# Designing a minibinder for a bacterial EndoU nuclease domain

The target is a bacterial EndoU nuclease domain-containing protein from Micromonosporaceae.

Target sequence: MRPGRPKGSGYHYRPGGEDFPDRRILPGSKVTYPNGVYKAEPEFFDPTLNPPAGAWKPKAGNGGVSTFFPDDWTPAQVDNAVSGAFKNSTQVSGNKWIGTYHGVTIEGFYNQSGGFTHGWPVP

Starting binder: MKVTYSVFAMKDENGNIIYKMRRGTGLYRELTEDELKALGVKPVTIEVDELDPDQYAVLVKQFTVDE

Co-folded model of the target and the binder:
Amino acid sequence: MRPGRPKGSGYHYRPGGEDFPDRRILPGSKVTYPNGVYKAEPEFFDPTLNPPAGAWKPKAGNGGVSTFFPDDWTPAQVDNAVSGAFKNSTQVSGNKWIGTYHGVTIEGFYNQSGGFTHGWPVP
Amino acid sequence: MKVTYSVFAMKDENGNIIYKMRRGTGLYRELTEDELKALGVKPVTIEVDELDPDQYAVLVKQFTVDE
């Protein structure tokens, strides 16, 4: 999740290494790279499965894998990284951009006005 | 002990349908074609909107085994 981003931005940041009530990573799925970026396998809570209990389901896309900004970054650092990477970004496909911020590669989507909606790290 | 297995359909990074299974609360692993046939899992179609990455994988089979 990108701080300040609208619904549907995915799960890409766990401040302090803590999950949220409705999204988590599977224990043992975390693979950390030297710059602190990591891959993990998120699950999202589906309250409609097995009602009224609900159930956790894996992510539908990208083989069930997400990338995460380092847990020890603050929300402000994540925001600065995404916006900073966008400022020096190039288009990689029709709706995607790629940029860098202090040695961290970041991808994201454009919004309808040529800005960005959100971004995620690329290990 | 009774252990529940869950099989989910999802898309890989290239847009191909893949199937992953978890034992109990463990990690997921991708199933082979032979394993899918042995479990009787029929092919499914799913759509993943790249602009909405919070979509759930589709539960396609669940069963419990005494281990």

All structures and binding effects described here come from computation, not from experiment.

## 1. E50M/A57E

E50M/A57E is predicted to be severely damaging. In the starting binder, loop residue E50 rests against target F109, while A57 lies against target P58 and shares a backbone hydrogen bond with it. Glutamate may be too large for that spot, but the mutant cannot be placed reliably, and either change could be responsible.

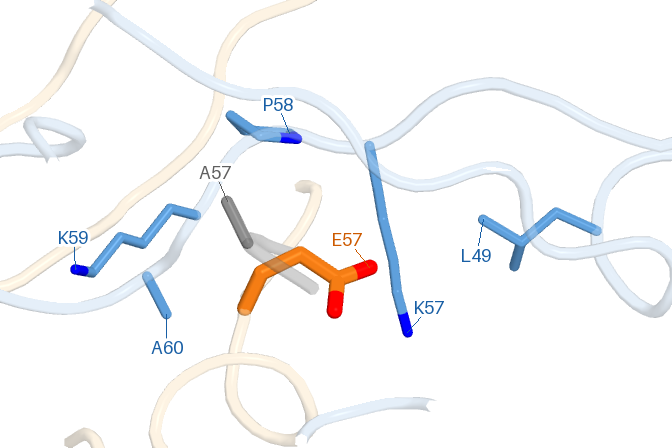
A57E near target K57, P58 and K59, with the old side chain gray, the new one orange and target residues blue. Only one of the repeated predictions is pictured each time, with dashes for its possible hydrogen bonds; the text counts only contacts that most of the models share.

## 2. D52H/P53D

With D52H/P53D, predicted affinity rises sharply. In the binder loop, H52 sits more firmly against target G8 than aspartate does. P53 simply rests on target G8–G10, whereas D53 hydrogen-bonds to the G8 and G10 backbone and to target H12, although binder D54 loses its own bond to G10.

Replacing proline frees a backbone NH and adds a carboxylate, both plausibly suited to a glycine-rich target loop with an accessible backbone. The pair shares the credit, and this mutant becomes the working design.

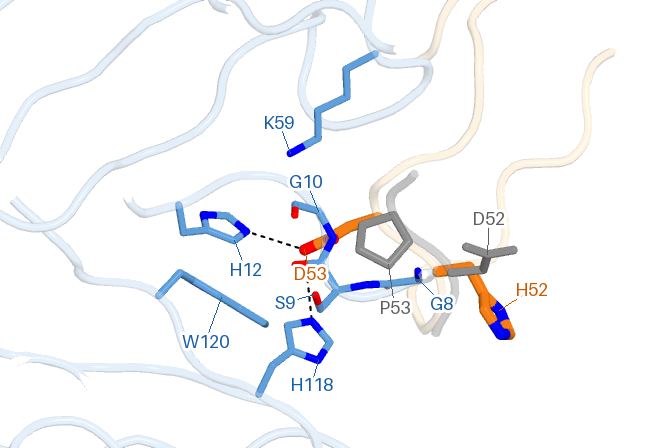
P53D and D52H beside target G8, S9, G10 and H12.

## 3. D53N/Y56D/A57M

D53N/Y56D/A57M is expected to be a much weaker binder. It removes the charge from D53, the ring that Y56 lays against target F44, F45, D46 and K57, and the small side chain beside target P58. With no dependable model of the complex, these effects cannot be separated.

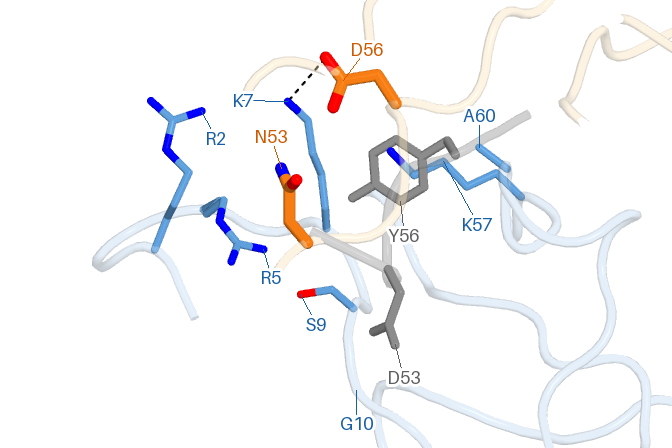
D53N and Y56D with target R2, R5, S9, G10 and K57.

## 4. K11A/L51E

K11A/L51E is predicted to be tolerated, with no clear gain, so the working design stays. In the binder's first strand, A11 keeps the backbone hydrogen bonds to target A60, N62 and G63, suggesting that the lysine side chain is dispensable. E51 still touches target F109 and turns leucine's contact with target N95 into a hydrogen bond, while binder Y28 loses its bond to target E43.

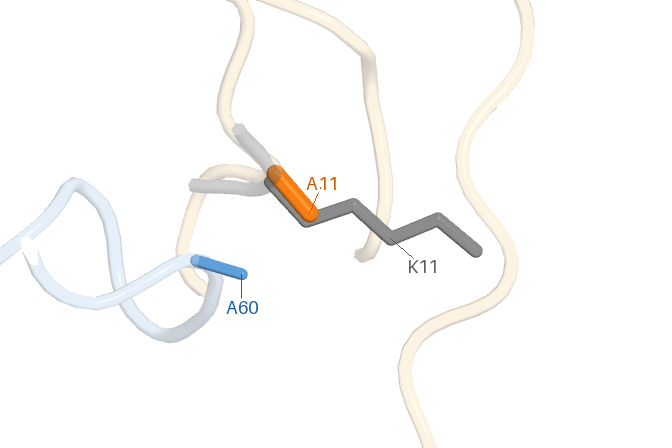
K11A next to target A60.

## 5. F8L/Q55M

F8L/Q55M is a far poorer predicted binder, and its placement is uncertain. In the working design, strand residue F8 covers target K57 and P58, and loop residue Q55 pairs with the backbone of target A60. Methionine could keep that pairing in principle, so losing the flat ring is a plausible but unisolated cause.

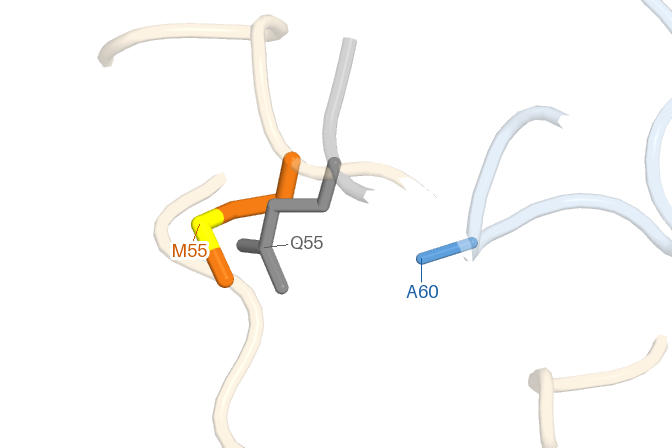
Q55M next to target A60.

## 6. D12P/I18V/D53V

Predicted affinity falls steeply with D12P/I18V/D53V. Binder positions 12 and 18 have only marginal contacts to begin with, around target N62 and G63. V53 merely leans on target G8, giving up aspartate's hydrogen bonds, and binder M10 and V48 lose contact with target A60. The lost polar network probably matters, though proline may also distort the first strand.

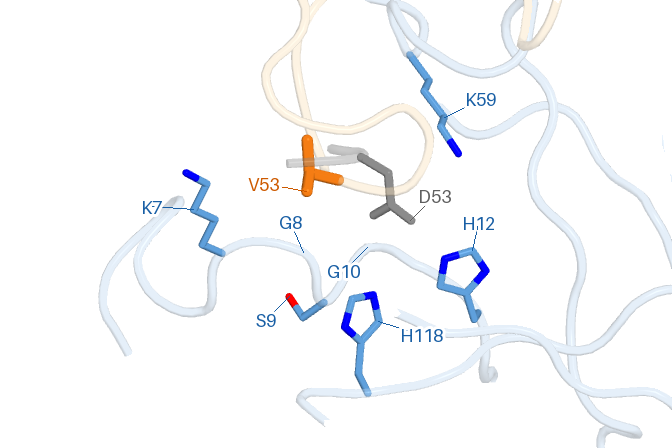
D53V among target G8, S9, G10 and H12.

## 7. F8H/A57Q

F8H/A57Q is computed to be strongly unfavorable. Both positions meet target P58 in the working design, and the changes offer it a more polar ring and a longer side chain. Either could spoil a close nonpolar fit, but the modelled complex is too uncertain to show it.

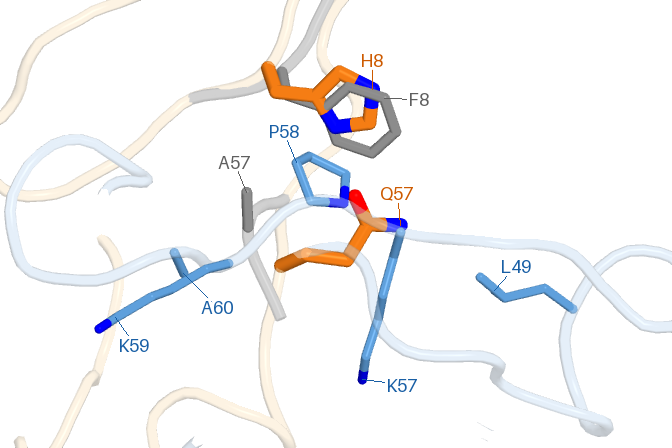
A57Q and F8H around target K57 and P58.

## 8. E13M/E50K

E13M/E50K is predicted to be highly damaging. Binder position 13 only grazes target N62 and G63 with either side chain. K50 loses the contact with target F109, as does neighboring L51, while binder L27 and V48 slip from target G28 and A60. Reversing a charge may unsettle the binder loop against this lysine- and arginine-rich surface.

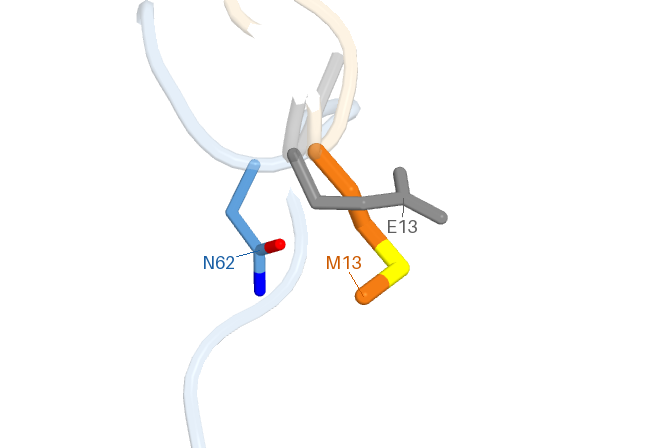
E13M near target N62.

## 9. G26S/Y56F

For G26S/Y56F, predicted affinity drops a long way, and no trustworthy binding mode emerges. Phenylalanine lacks the hydroxyl with which Y56 can hydrogen-bond to the target F45 backbone. Binder G26 makes no lasting contact, but glycine may permit a turn that positions L27 and Y28, so the hydroxyl cannot take the blame alone.

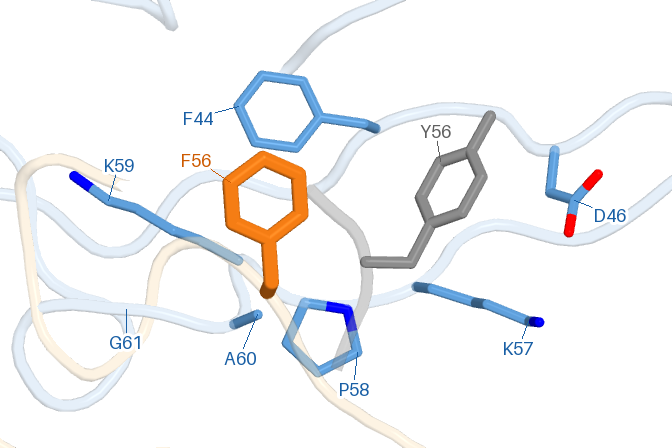
Y56F, laid onto the working design's pose, near target F44, D46 and K57.

## 10. M10K/D53M

M10K/D53M is expected to be a far weaker binder. Strand residue M10 normally nestles against target P58, A60 and G63, where lysine would bring an awkward charge. Methionine at 53 cannot reproduce aspartate's side-chain hydrogen bonds. Both explanations are inferences, since the mutant has no reliable placement.

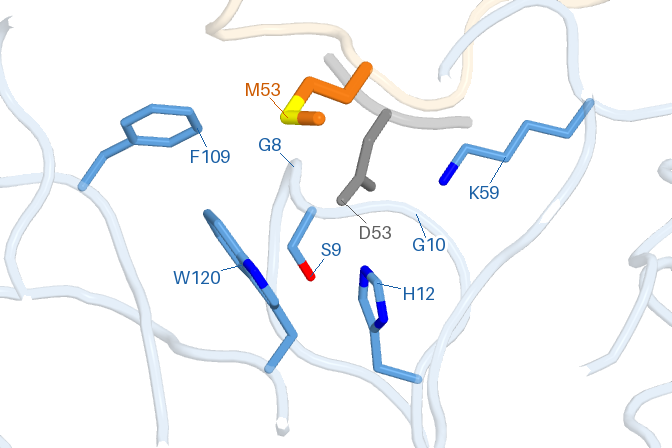
D53M near target G8, G10, H12 and K59.

## 11. Y28I/E50Y

Y28I/E50Y is a poorer predicted binder. Loop residue Y28 spans target L26 and P58, whereas isoleucine reaches only L26 and offers no hydroxyl to target E43. Adjacent binder L27 also loses its target contacts. Y50 keeps touching target F109, and binder R22 and T25 gain hydrogen bonds to target W56 and R24, but these apparently do not compensate.

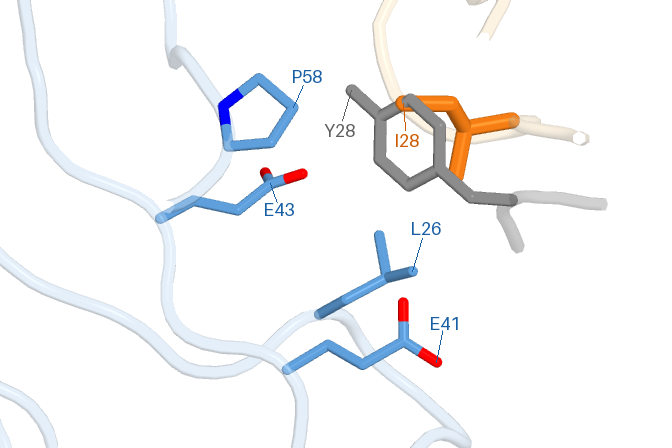
Y28I with target L26, E43 and P58.

## 12. K2L/S6K/L51E

K2L/S6K/L51E is predicted to be advantageous and becomes the working design. Positions 2 and 6, in the binder's first strand, make no persistent target contact before or after. E51 keeps target F109 but loses N95, and binder D54 loses a hydrogen bond to target G8.

The contacts do not explain the gain. Since L51E brings no clear benefit alongside K11A, the strand changes may help indirectly, perhaps through the binder's fold.

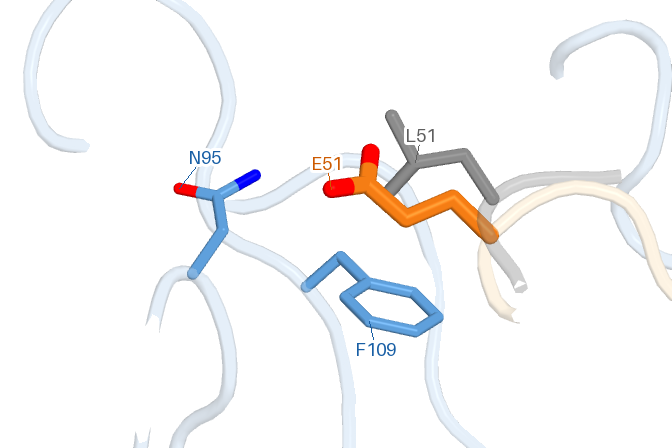
L51E beside target N95 and F109.

## 13. T45P/Y56E

T45P/Y56E is computed to be very unfavorable. Binder loop position 45 stays clear of the target. E56 forms a salt bridge with target K57, but gives up tyrosine's contacts with target F44 and F45 and sits near the like-charged target D46. That exchange may be costly here, or proline may constrain the loop badly.

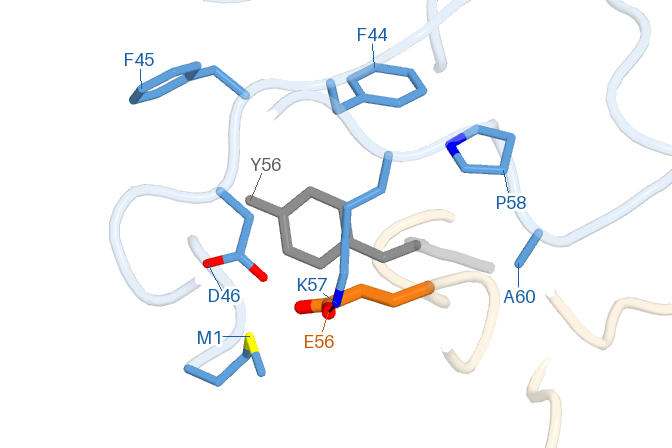
Y56E near target F44, F45, D46 and K57.

## 14. Q55I/A57S

Q55I/A57S lowers predicted affinity greatly. I55 loses the backbone pairing with target A60 and only brushes target R2 and K57. S57 still touches target P58, now also A60, and hydrogen-bonds to the P58 backbone, but the backbone-to-backbone link is gone. Binder D53 also releases target H12. Branching at 55 or a competing hydroxyl at 57 may shift the loop out of alignment.

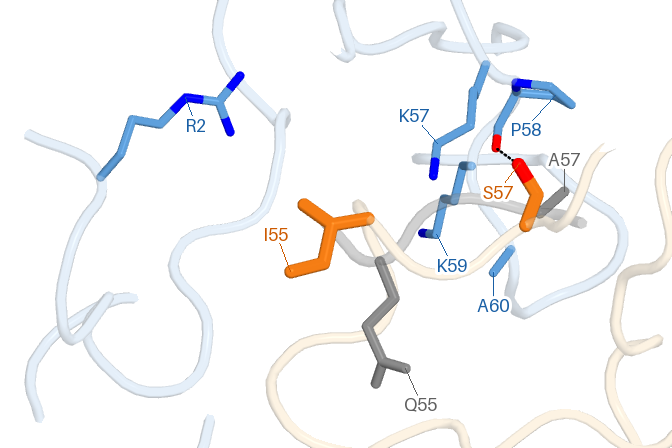
A57S and Q55I along target K57, P58, K59 and A60.

## 15. M10K/A57F

M10K/A57F is predicted to be heavily damaging, leaving the binding geometry unresolved. It puts a charge and a bulky ring at binder positions that both touch target P58. The result fits a preference for nonpolar contact at 10 and a small residue at 57, without isolating either.

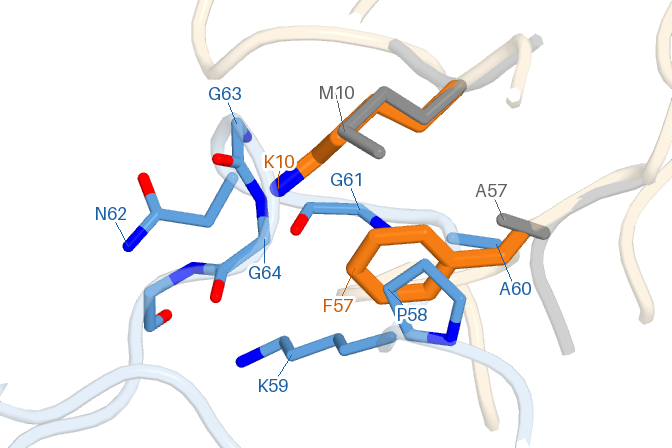
A57F and M10K, laid onto the working design's pose, along target P58 to G63.

## 16. K11P/D12H

K11P/D12H is a much poorer predicted binder. P11 keeps the backbone bonds to target N62 and G63 but, lacking an NH, only rests against target A60. Binder position 12 remains peripheral. Binder F8 and V48 lose target K57 and A60, while I18 and A57 gain contact with target G63 and A60. Since alanine is tolerated at 11, the broken backbone bond is a likely contributor.

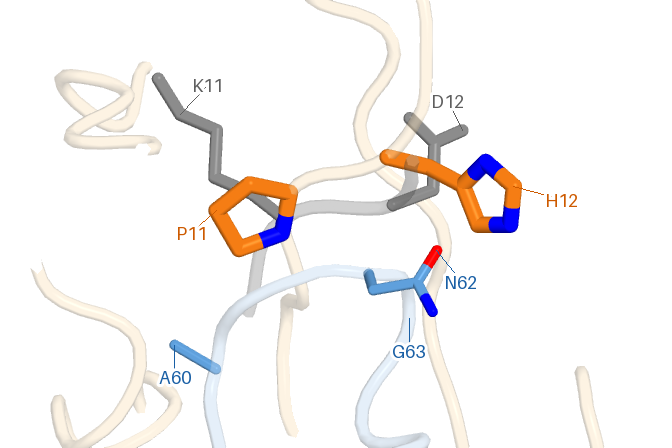
K11P and D12H beside target A60, N62 and G63.

## 17. K20S/R22Y

With K20S/R22Y in the binder's second strand, predicted affinity falls dramatically. Serine is probably too short to replace the hydrogen bond from K20 to the target G63 backbone. Tyrosine would remove a possible repulsion between R22 and target R24, but no credible complex is obtained to show any benefit.

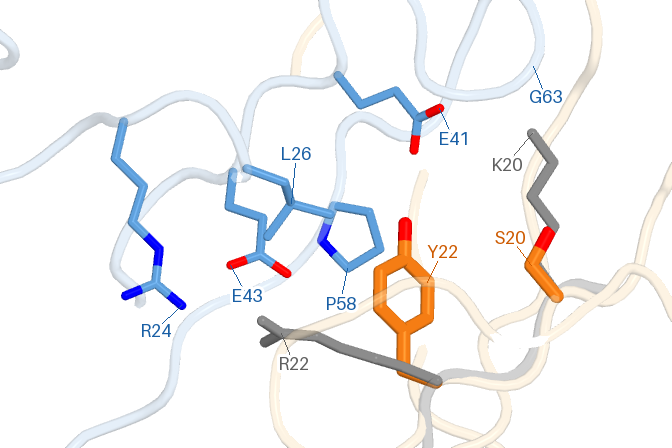
R22Y and K20S, laid onto the working design's pose, with target R24, E43 and G63.

## 18. P43L/Y56E

P43L/Y56E is expected to be a stronger binder and is carried forward. Loop position 43 makes no lasting target contact with either residue. E56 gives up tyrosine's bond to target F45 and lies near target D46, but keeps touching target F44 and forms salt bridges with target R2, R5 and K57. Binder R22, E51 and D53 gain contact with target L26, N95 and S9, while D53 loses its bond to target G10.

Alongside T45P, the same glutamate bridges only to K57. Its value therefore seems to depend on context, and removing P43 may let the loop settle within reach of the arginines.

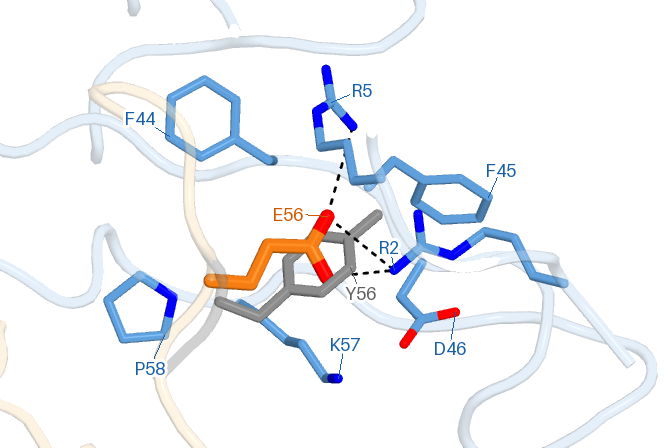
Y56E among target R2, R5, F44, D46 and K57.

## The final design

The best design overall carries K2L/S6K/P43L/L51E/D52H/P53D/Y56E. It is a far better predicted binder than the start, with a confidently modelled interface.

Final binder: MLVTYKVFAMKDENGNIIYKMRRGTGLYRELTEDELKALGVKLVTIEVDEEHDDQEAVLVKQFTVDE

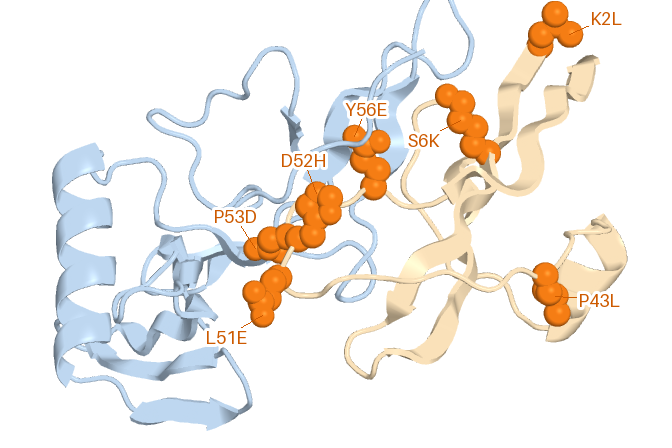
The final complex, with the target pale blue, the binder pale orange and side chains that differ from the start as orange spheres.

## What this target wants

The predictions favor backbone pairing from binder positions 11, 55 and 57 to the target's P58–G63 loop, supported by K20. Around target P58, they favor aromatic F8 and Y28, nonpolar M10 and small A57.

They also favor an acidic binder loop. In the final model, D53 hydrogen-bonds to target G8 and H12 and bridges to K59, with H52 lying against target P6 and K7. Binder D49, E50 and D54 pair with target K7, K96 and R5, respectively. Glutamate at 56 appears useful when it reaches target R2 and R5 as well as K57.

The predictions argue against proline at 11, anything larger than alanine at 57, lysine at 10 or 50, and replacing F8, Y28 or D53. Every mutant combines changes, so these preferences for individual positions remain inferences.